The target here is the PWI domain-containing protein from Polarella glacialis.

Target sequence: MRNLIKQVPTDKKKAFEFEIDWQCVHDHNIIEKKLRPWVKKKVTEFLGNEEQGMIEFIMRKVTAQSKPEGILAELEGFLDDEAENFTLKMWRMLIFEVLRVKAR

Starting nanobody: QVQLQESGGGSVQAGGSLRLSCVASGSIDHIPLMDWYRQAPGKQRELVAGITRRGNTRYGDFVKGRFTISRDNAKNTVYLQMDSLKPEDTAVYYCAAKVVYSDSTPVTYWGHGTQVTVSS

In silico complex, binder last:
């Protein structure tokens, strides 16, 4: 478990270029089971409320397999300097969960 | 639709203080995030401060404790207290209201801006 995180790129460029196995993401419901709870938590921390519209916006973009650079660009208009850290951590979590499922 | 009106700008000597206000009006249910941005000639617009509906704040790195954002939800008003002003703070200051509509579309509304000029 802890050694899997070492396989997840920490560098933004490498993380964003990582080839996501989207079939795996879909088949194991990773977006709903793992990403949504995390996104809800982070959006609530930043905005002070559980802003469902922002949560659904982010979930819609990931579900559509949007490029992470595009997601970052859209979030910068709302989250400003927090957008990069948020998007990188979200993408690293997506990579980690795919690796974890495949290691089982 | 949200309309924003800034006030409180003006000229001040270095080391002085100004207090900006921004009143939001129009079709307002709630505004999750209200921010102040600034733009000097030839520079990109940059975040000065932001405040959530519950009062959580964030600041641009250049602020370094000199500015304080606050919000009165009952009046749909956001304030920026600017202390220890420097000539580098000279810019047009813009109020922004950031909302997300029911179709999950994020929108930022902008005010017209108020000039702040800090002389040496």
């Amino acid at each position: 478990m802890r050694n899997l995180i070492k396989q997840v790129p920490t560098d933004k460029k490498k993380a964003f270029e990582f080839e996501i196995d989207w079939q795996c993401v879909h088949d194991h419901n990773i977006i709903e089971k793992k990403l949504r709870p995390w996104v809800k938590k982070k959006v609530t921390e930043f905005l002070g409320n559980e802003e469902q519209g922002m949560i659904e916006f982010i979930m819609r973009k990931v579900t559509a397999q949007s490029k992470p650079e595009g997601i970052l660009a859209e979030l910068e208009g709302f989250l400003d300097d927090e957008a990069e850290n948020f998007t990188l951590k979200m993408w690293r979590m997506l990579i980690f969960e795919v690796l974890r499922v495949k290691a089982r | 639709q949200v309309q924003l009106q800034e006030s409180g700008g003006g000229s001040v000597q270095a080391g002085g203080s100004l207090r900006l206000s921004c009143v939001a009006s129009g079709s307002i249910d709630h505004i999750p995030l209200m921010d102040w941005y600034r733009q000097a000639p030839g520079k990109q617009r940059e975040l000065v401060a932001g405040i959530t509906r519950r009062g959580n704040t964030r600041y641009g790195d250049f602020v370094k404790g000199r500015f304080t954002i606050s919000r009165d939800n009952a009046k749909n008003t956001v304030y920026l207290q600017m202390d220890s002003l420097k000539p580098e703070d000279t810019a047009v200051y813009y109020c922004a209201a950031k909302v997300v509509y029911s179709d999950s579309t994020p929108v930022t509304y902008w005010g017209h801006g108020t000039q702040v000029t800090v002389s040496s």

Everything below, structures and outcomes alike, is computed rather than measured: these are in silico predictions of binding, read from a model's own scoring of the interface.

The first mutant carried the swap R54P, in CDR2 of the binder (residues are numbered straight along each chain). If R54P is engineered into this binder, the target is predicted to find it a much tighter partner, so it became the running best. R54 had hydrogen-bonded to the backbone of the target's G48 and to N49, and lay against both. P54 kept only the packing on those two residues. In CDR3, T105 gained packing on the target's F57 and P106 on M54, while S104 lost its packing on E56 and F57. My inference is that a compact, nonpolar side chain suits this small patch better than a long charged one, even at the cost of hydrogen bonds.

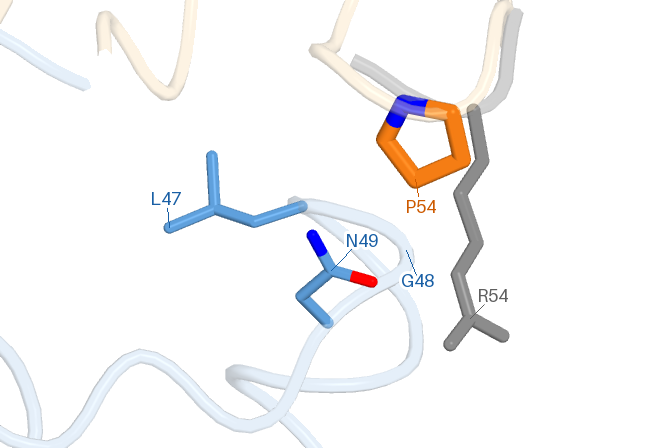
Close-up of R54P, with the old side chain in gray, the new one in orange and the target's L47, G48 and N49 in blue. These views use one predicted model apiece and draw its polar contacts as dashes; the discussion ignores those that don't recur across predictions.

Next came T105D, in CDR3, on top of R54P. The T105D variant's engagement with the target likely fades, by a plain margin, so the swap was dropped. T105 had packed on the target's F57. D105 still did, and it added a salt bridge with R60, which sounds like a gain. But the new acid also sat close to the target's E74, and repulsion between those like charges may have outweighed the attraction.

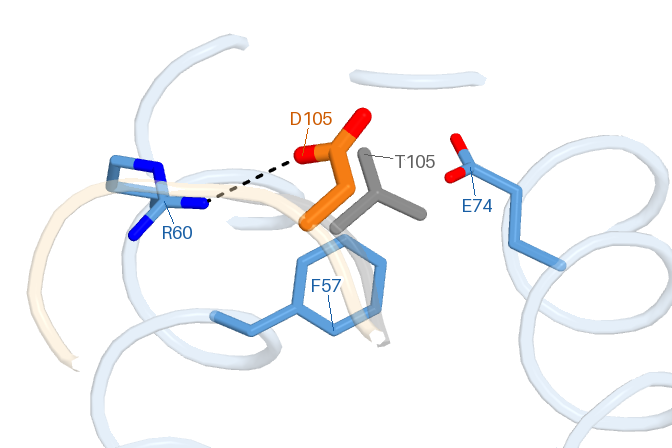
Close-up of T105D, with the target's F57, R60 and E74 drawn.

V100L changed a CDR3 residue in the middle of the interface. Predicted consequence of V100L: weakened binding, plainly so, and the running best stayed put. V100 packed on the target's G53, M54 and F78, and L100 touched the same three. What went missing was nearby: the backbone hydrogen bond from the binder's S104 to the target's R60. Leucine is bulkier than valine, and the extra size may have disturbed the neighboring loop.

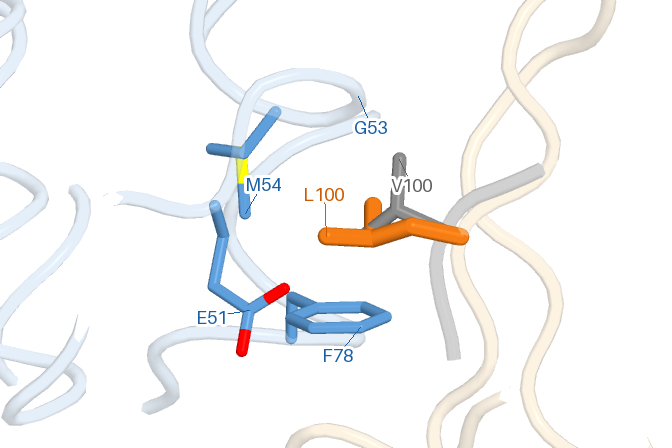
Close-up of V100L, with the target's E51, G53, M54 and F78 drawn.

T108V sits towards the end of CDR3. Carrying T108V, the binder is expected to attach to the target more firmly, a plain gain, and the swap was carried forward. T108 had made only slight contact with the target's G77, whereas V108 packed properly against it. The two side chains are close in size, so the likely difference is polarity: valine has no hydroxyl group to leave unsatisfied against a glycine.

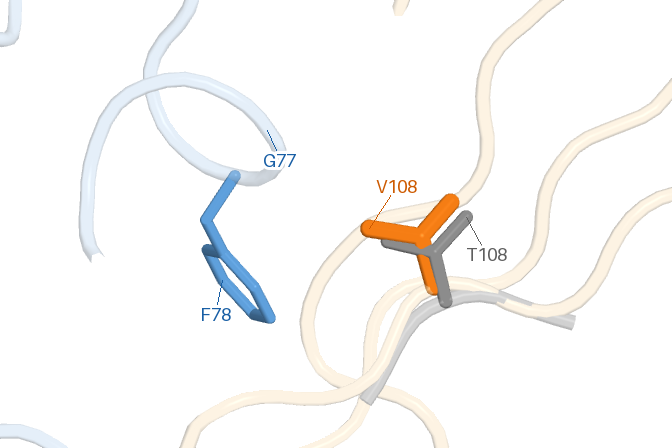
Close-up of T108V, with the target's G77 and F78 drawn.

L33I, in CDR1, trades one greasy side chain for another of the same size. L33I probably impairs binding, to a plain degree in the model, and it was not kept. L33 packed on the target's F46 and L47. I33 held on to L47 but swapped F46 for F78, and the binder's Y37 lost its packing on the target's D80. Since size and polarity barely change, the different branching of isoleucine is the likeliest culprit.

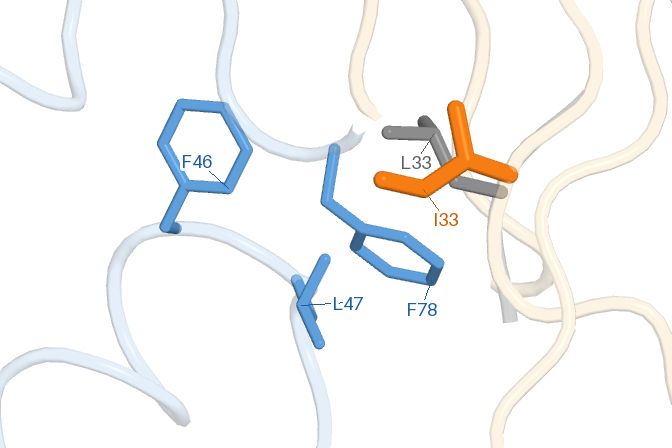
Close-up of L33I, with the target's F46, L47 and F78 drawn.

H30K, also in CDR1, put a lysine where a histidine had hydrogen-bonded to the target's E51. Engineered into the running best, the H30K mutation is predicted to preserve binding to the target, with no clear change either way, so it was not adopted. K30 settled into no lasting contact of its own. Meanwhile the binder's R53, in CDR2, picked up a salt bridge with the same E51. That new charge pairing may have made up for the lost hydrogen bond.

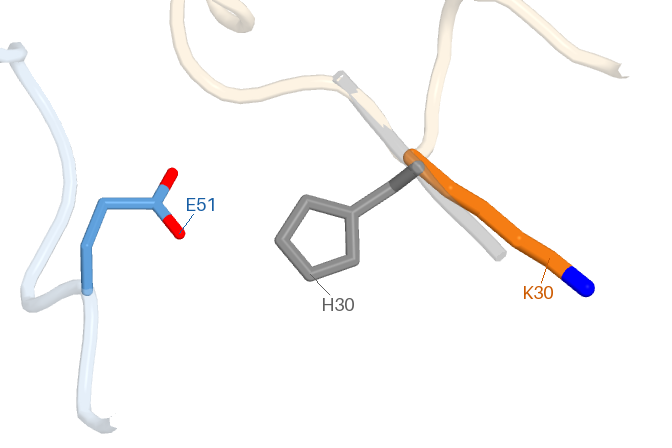
Close-up of H30K, with the target's E51 drawn.

P54S went back to the position of the first swap, this time replacing the proline with a small polar residue. If P54S is engineered into this binder, the target is predicted to find it a looser partner, by a plain margin, and P54 stayed. P54 packed on the target's G48 and N49. S54 gained a hydrogen bond to the backbone of G48 but lost N49, and R53 again formed a salt bridge with E51. Two new polar contacts did not rescue the mutant, which suggests that nonpolar packing matters more at this spot.

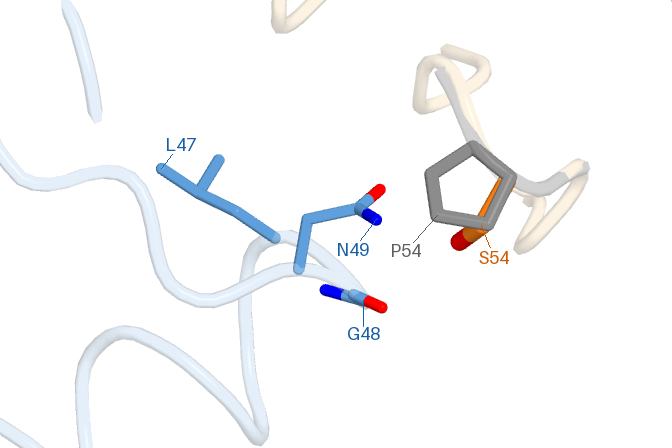
Close-up of P54S, with the target's L47, G48 and N49 drawn.

P54H tried a larger, aromatic and polar side chain in the same place. The P54H variant's engagement with the target likely fades, and by a large margin, so this one was left behind too. H54 packed on N49 but no longer on G48, and the backbone hydrogen bond from the binder's S104 to the target's R60 disappeared. The ring is probably too big and too polar to sit neatly where proline did.

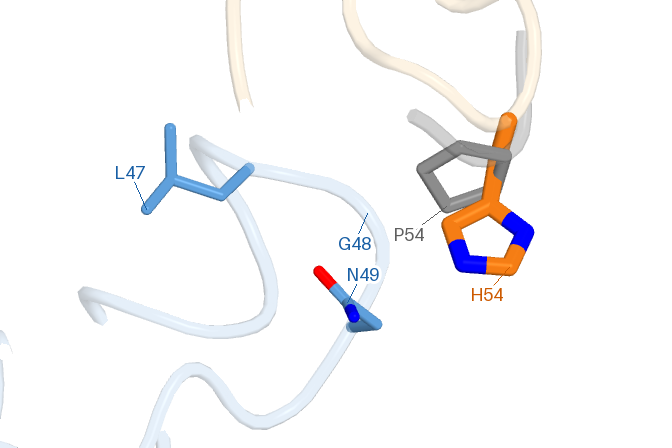
Close-up of P54H, with the target's L47, G48 and N49 drawn.

P106Q moved to the far side of CDR3, where P106 packed on the target's M54, F57 and F78. Predicted consequence of P106Q: greatly weakened binding, and the running best was unchanged. The model could not settle on a trustworthy arrangement for this mutant, so there are no new contacts to interpret. A plausible reason is polarity: glutamine brings an amide into a pocket lined by two aromatic rings and a methionine.

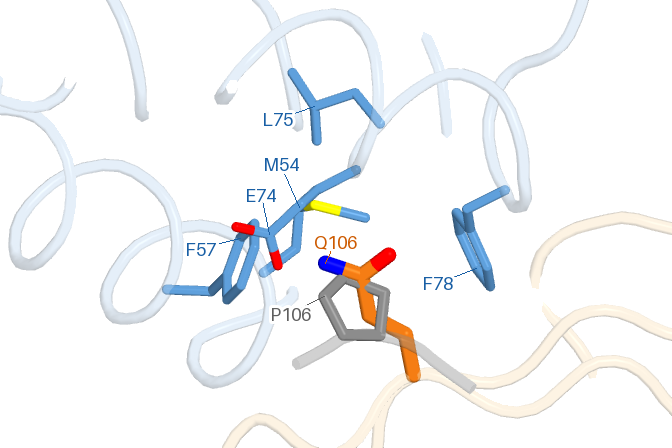
Close-up of P106Q, with the target's M54, F57, E74, L75 and F78 drawn.

R58Y, in CDR2, swapped a positive charge for an aromatic ring. Carrying R58Y, the binder is expected to attach to the target far less firmly, so R58 was retained. R58 had packed on the target's F46 and formed a salt bridge with D80. Y58 kept no lasting contact with the target at all. Tyrosine has no charge to offer an aspartate, and losing that pairing probably accounts for much of the drop.

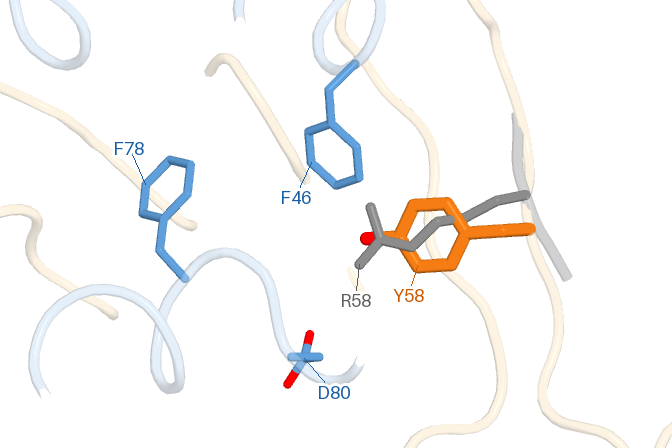
Close-up of R58Y, with the target's F46, F78 and D80 drawn.

P106Y tested an aromatic residue where P106Q had tried a polar one. P106Y probably impairs binding, and the predicted loss is large, so P106 stayed. P106 was still packing on the target's M54, F57 and F78 in the running best, and once more the model gave no reliable placement for the replacement. Aromatic neighbors might seem to invite another ring, but tyrosine is much bulkier than proline and may simply not fit.

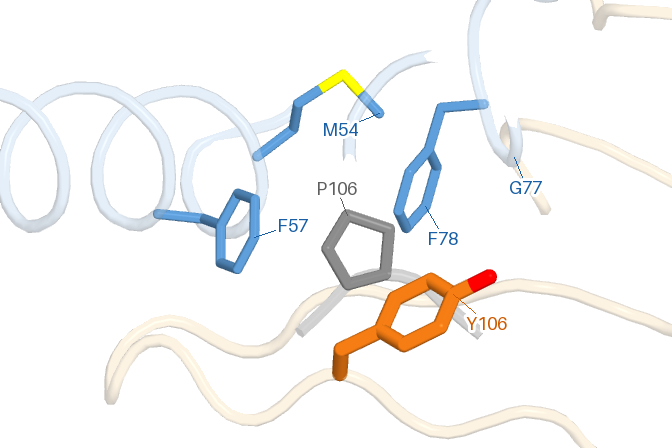
Close-up of P106Y, with the target's M54, F57, G77 and F78 drawn.

P32D introduced an acid in CDR1, where P32 packed on the target's E51. Engineered into the running best, the P32D mutation is predicted to loosen binding to the target, plainly, and it was discarded. D32 still lay against E51, but now with two negative charges facing each other. The hydrogen bond from the binder's H30 to E51 was lost, as was the one from S104's backbone to R60. Charge repulsion is the natural explanation.

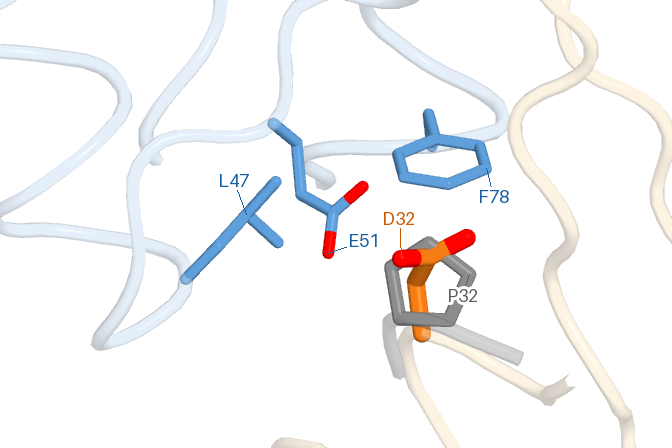
Close-up of P32D, with the target's L47, E51 and F78 drawn.

V100F went back to the central CDR3 valine with a much larger side chain. If V100F is engineered into this binder, the target is predicted to find it a looser partner, a plain loss, so V100 remained. F100 kept G53, M54 and F78 and added the target's L47 and E51, and V108 gained packing on F78. Against that, Y37 lost its packing on D80 and P106 lost M54. More contact at one residue did not mean a better interface, perhaps because the bulky ring displaced its neighbors.

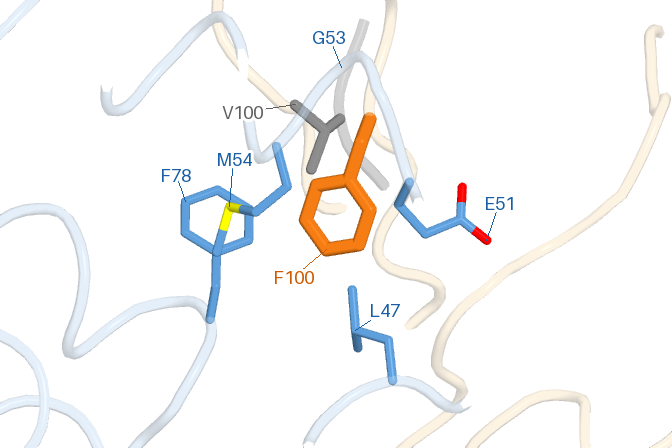
Close-up of V100F, with the target's L47, E51, G53, M54 and F78 drawn.

D35E lengthened an acidic side chain in CDR1 that already sat uncomfortably close to the target's D80. The D35E variant's engagement with the target likely fades, to a plain degree, and the swap was not kept. E35 had the same like-charge problem as D35, and Y37 lost its packing on D80. The charge is unchanged, so the added length is the probable cause.

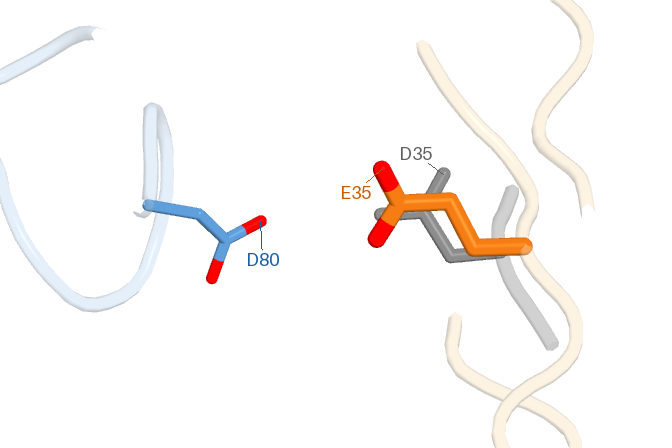
Close-up of D35E, with the target's D80 drawn.

Y101R altered a CDR3 residue with no lasting contact to the target. Predicted consequence of Y101R: strengthened binding, a plain gain, and the mutant became the running best. R101 made no lasting contact either. The changes were next door: D103 gained a backbone hydrogen bond to the target's R60 and S104 began packing on G53, while T105 lost F57. Any benefit therefore seems indirect, and the contacts don't show how the arginine brings it about.

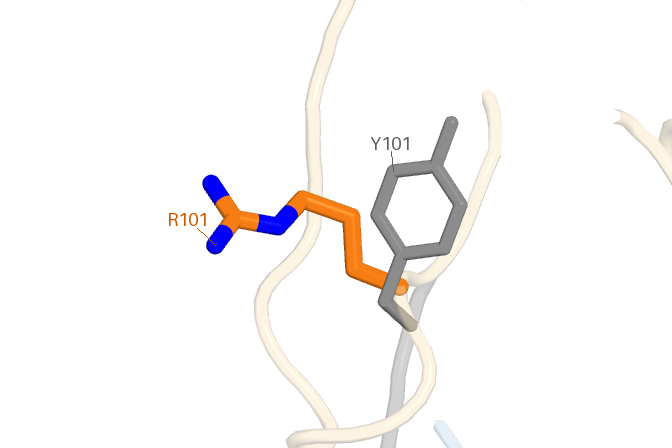
Close-up of Y101R, where no target residue is close enough to be drawn.

V99P placed a proline in CDR3, at a residue that only grazed the target's F78. Carrying V99P, the binder is expected to attach to the target far less firmly, so V99 stayed. P99 grazed F78 just as before. T105 gained packing on F57 and V108 on F78, but the backbone hydrogen bonds from D103 and S104 to R60 both vanished, along with S104's packing on G53. Proline stiffens the chain, which may have pulled the loop out of its favorable shape.

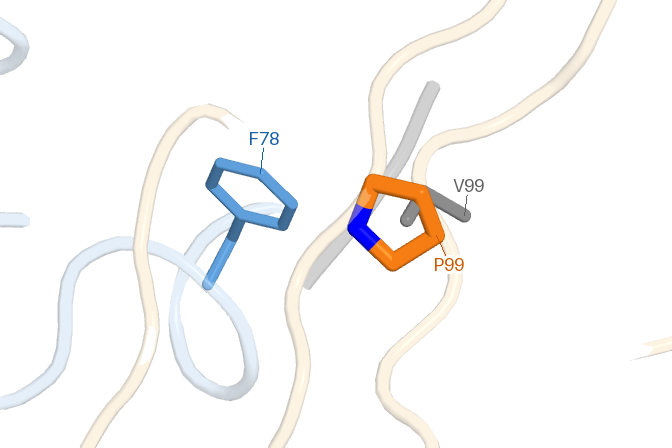
Close-up of V99P, with the target's F78 drawn.

V108G stripped the side chain from the valine that T108V had brought in. V108G probably impairs binding, with a plain predicted loss, and V108 was kept. The packing on the target's G77 went with the side chain. K98 picked up some contact with G77 but lost its hydrogen bond to the backbone of F78, and both Y37's packing on D80 and S104's on G53 disappeared. Glycine offers no nonpolar surface here, which is probably the root of it.

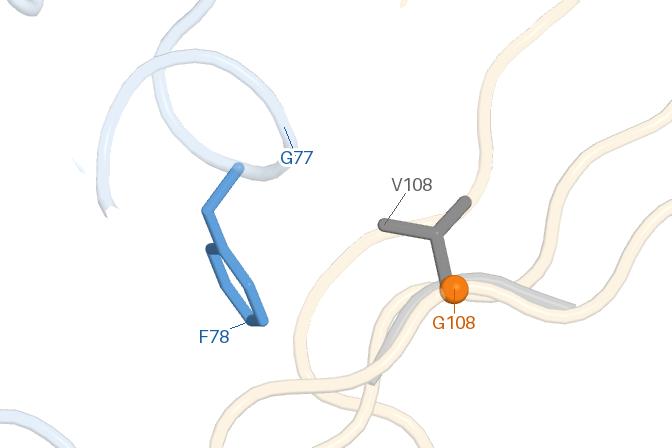
Close-up of V108G, with the target's G77 and F78 drawn.

V100A made the central valine smaller instead of larger. Engineered into the running best, the V100A mutation is predicted to loosen binding to the target, plainly, so it was not taken up. A100 still touched G53, M54 and F78. Around it, S102 gained a backbone hydrogen bond to R60 and T105 packed on F57, but D103 lost its own bond to R60, S104 lost G53 and V108 lost G77. Alanine probably fills the space too thinly.

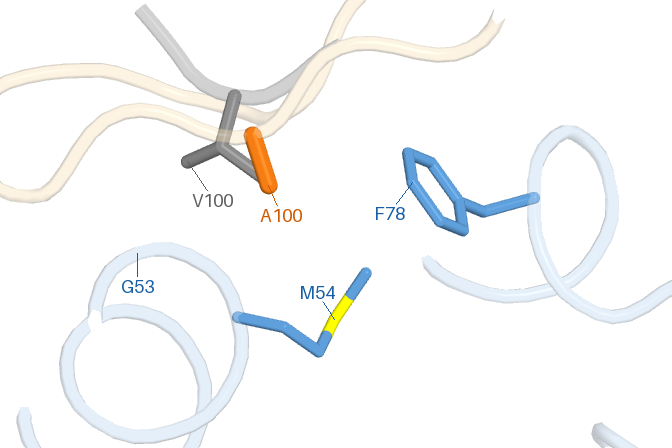
Close-up of V100A, with the target's G53, M54 and F78 drawn.

The overall best is therefore the starting nanobody with R54P, T108V and Y101R, predicted to bind far better than the start.

Final nanobody: QVQLQESGGGSVQAGGSLRLSCVASGSIDHIPLMDWYRQAPGKQRELVAGITRPGNTRYGDFVKGRFTISRDNAKNTVYLQMDSLKPEDTAVYYCAAKVVRSDSTPVVYWGHGTQVTVSS

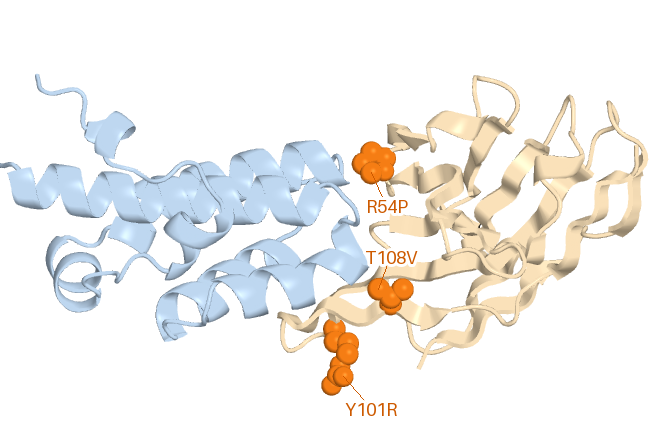
The whole final complex, with the target in pale blue, the binder in pale orange and the side chains that differ from the start shown as orange spheres.

So what does this target seem to want? The predictions favor a snug, mostly nonpolar CDR3 surface. Position 100, against the target's G53, M54 and F78, favors valine: leucine and phenylalanine were too much, alanine too little. Position 106, facing M54, F57 and F78, favors proline, with both a polar and a large aromatic replacement costing a lot. Position 108 favors valine over threonine or glycine beside G77.

In CDR2, position 54 favors proline against G48 and N49. Arginine, serine and histidine all fared worse there, although arginine and serine made hydrogen bonds. Position 58 favors a positive charge to pair with the target's D80, though tyrosine was the only alternative tried. K98 makes a similar salt bridge, but no mutant tested it. In CDR1, leucine is favored over isoleucine at 33, while position 30 seems to tolerate either histidine or lysine.

As for what to avoid, the predictions speak against new acids near the target's E51 or E74, as P32D and T105D showed, and against a longer acid near D80. They also disfavor proline at 99, where the nearby backbone bonds to R60 were lost. Arginine at 101 is favored, but for reasons the contacts leave open. The broader lesson is that extra contacts are not a goal in themselves: several mutants gained a salt bridge, a hydrogen bond or more packing and were still predicted to bind less well.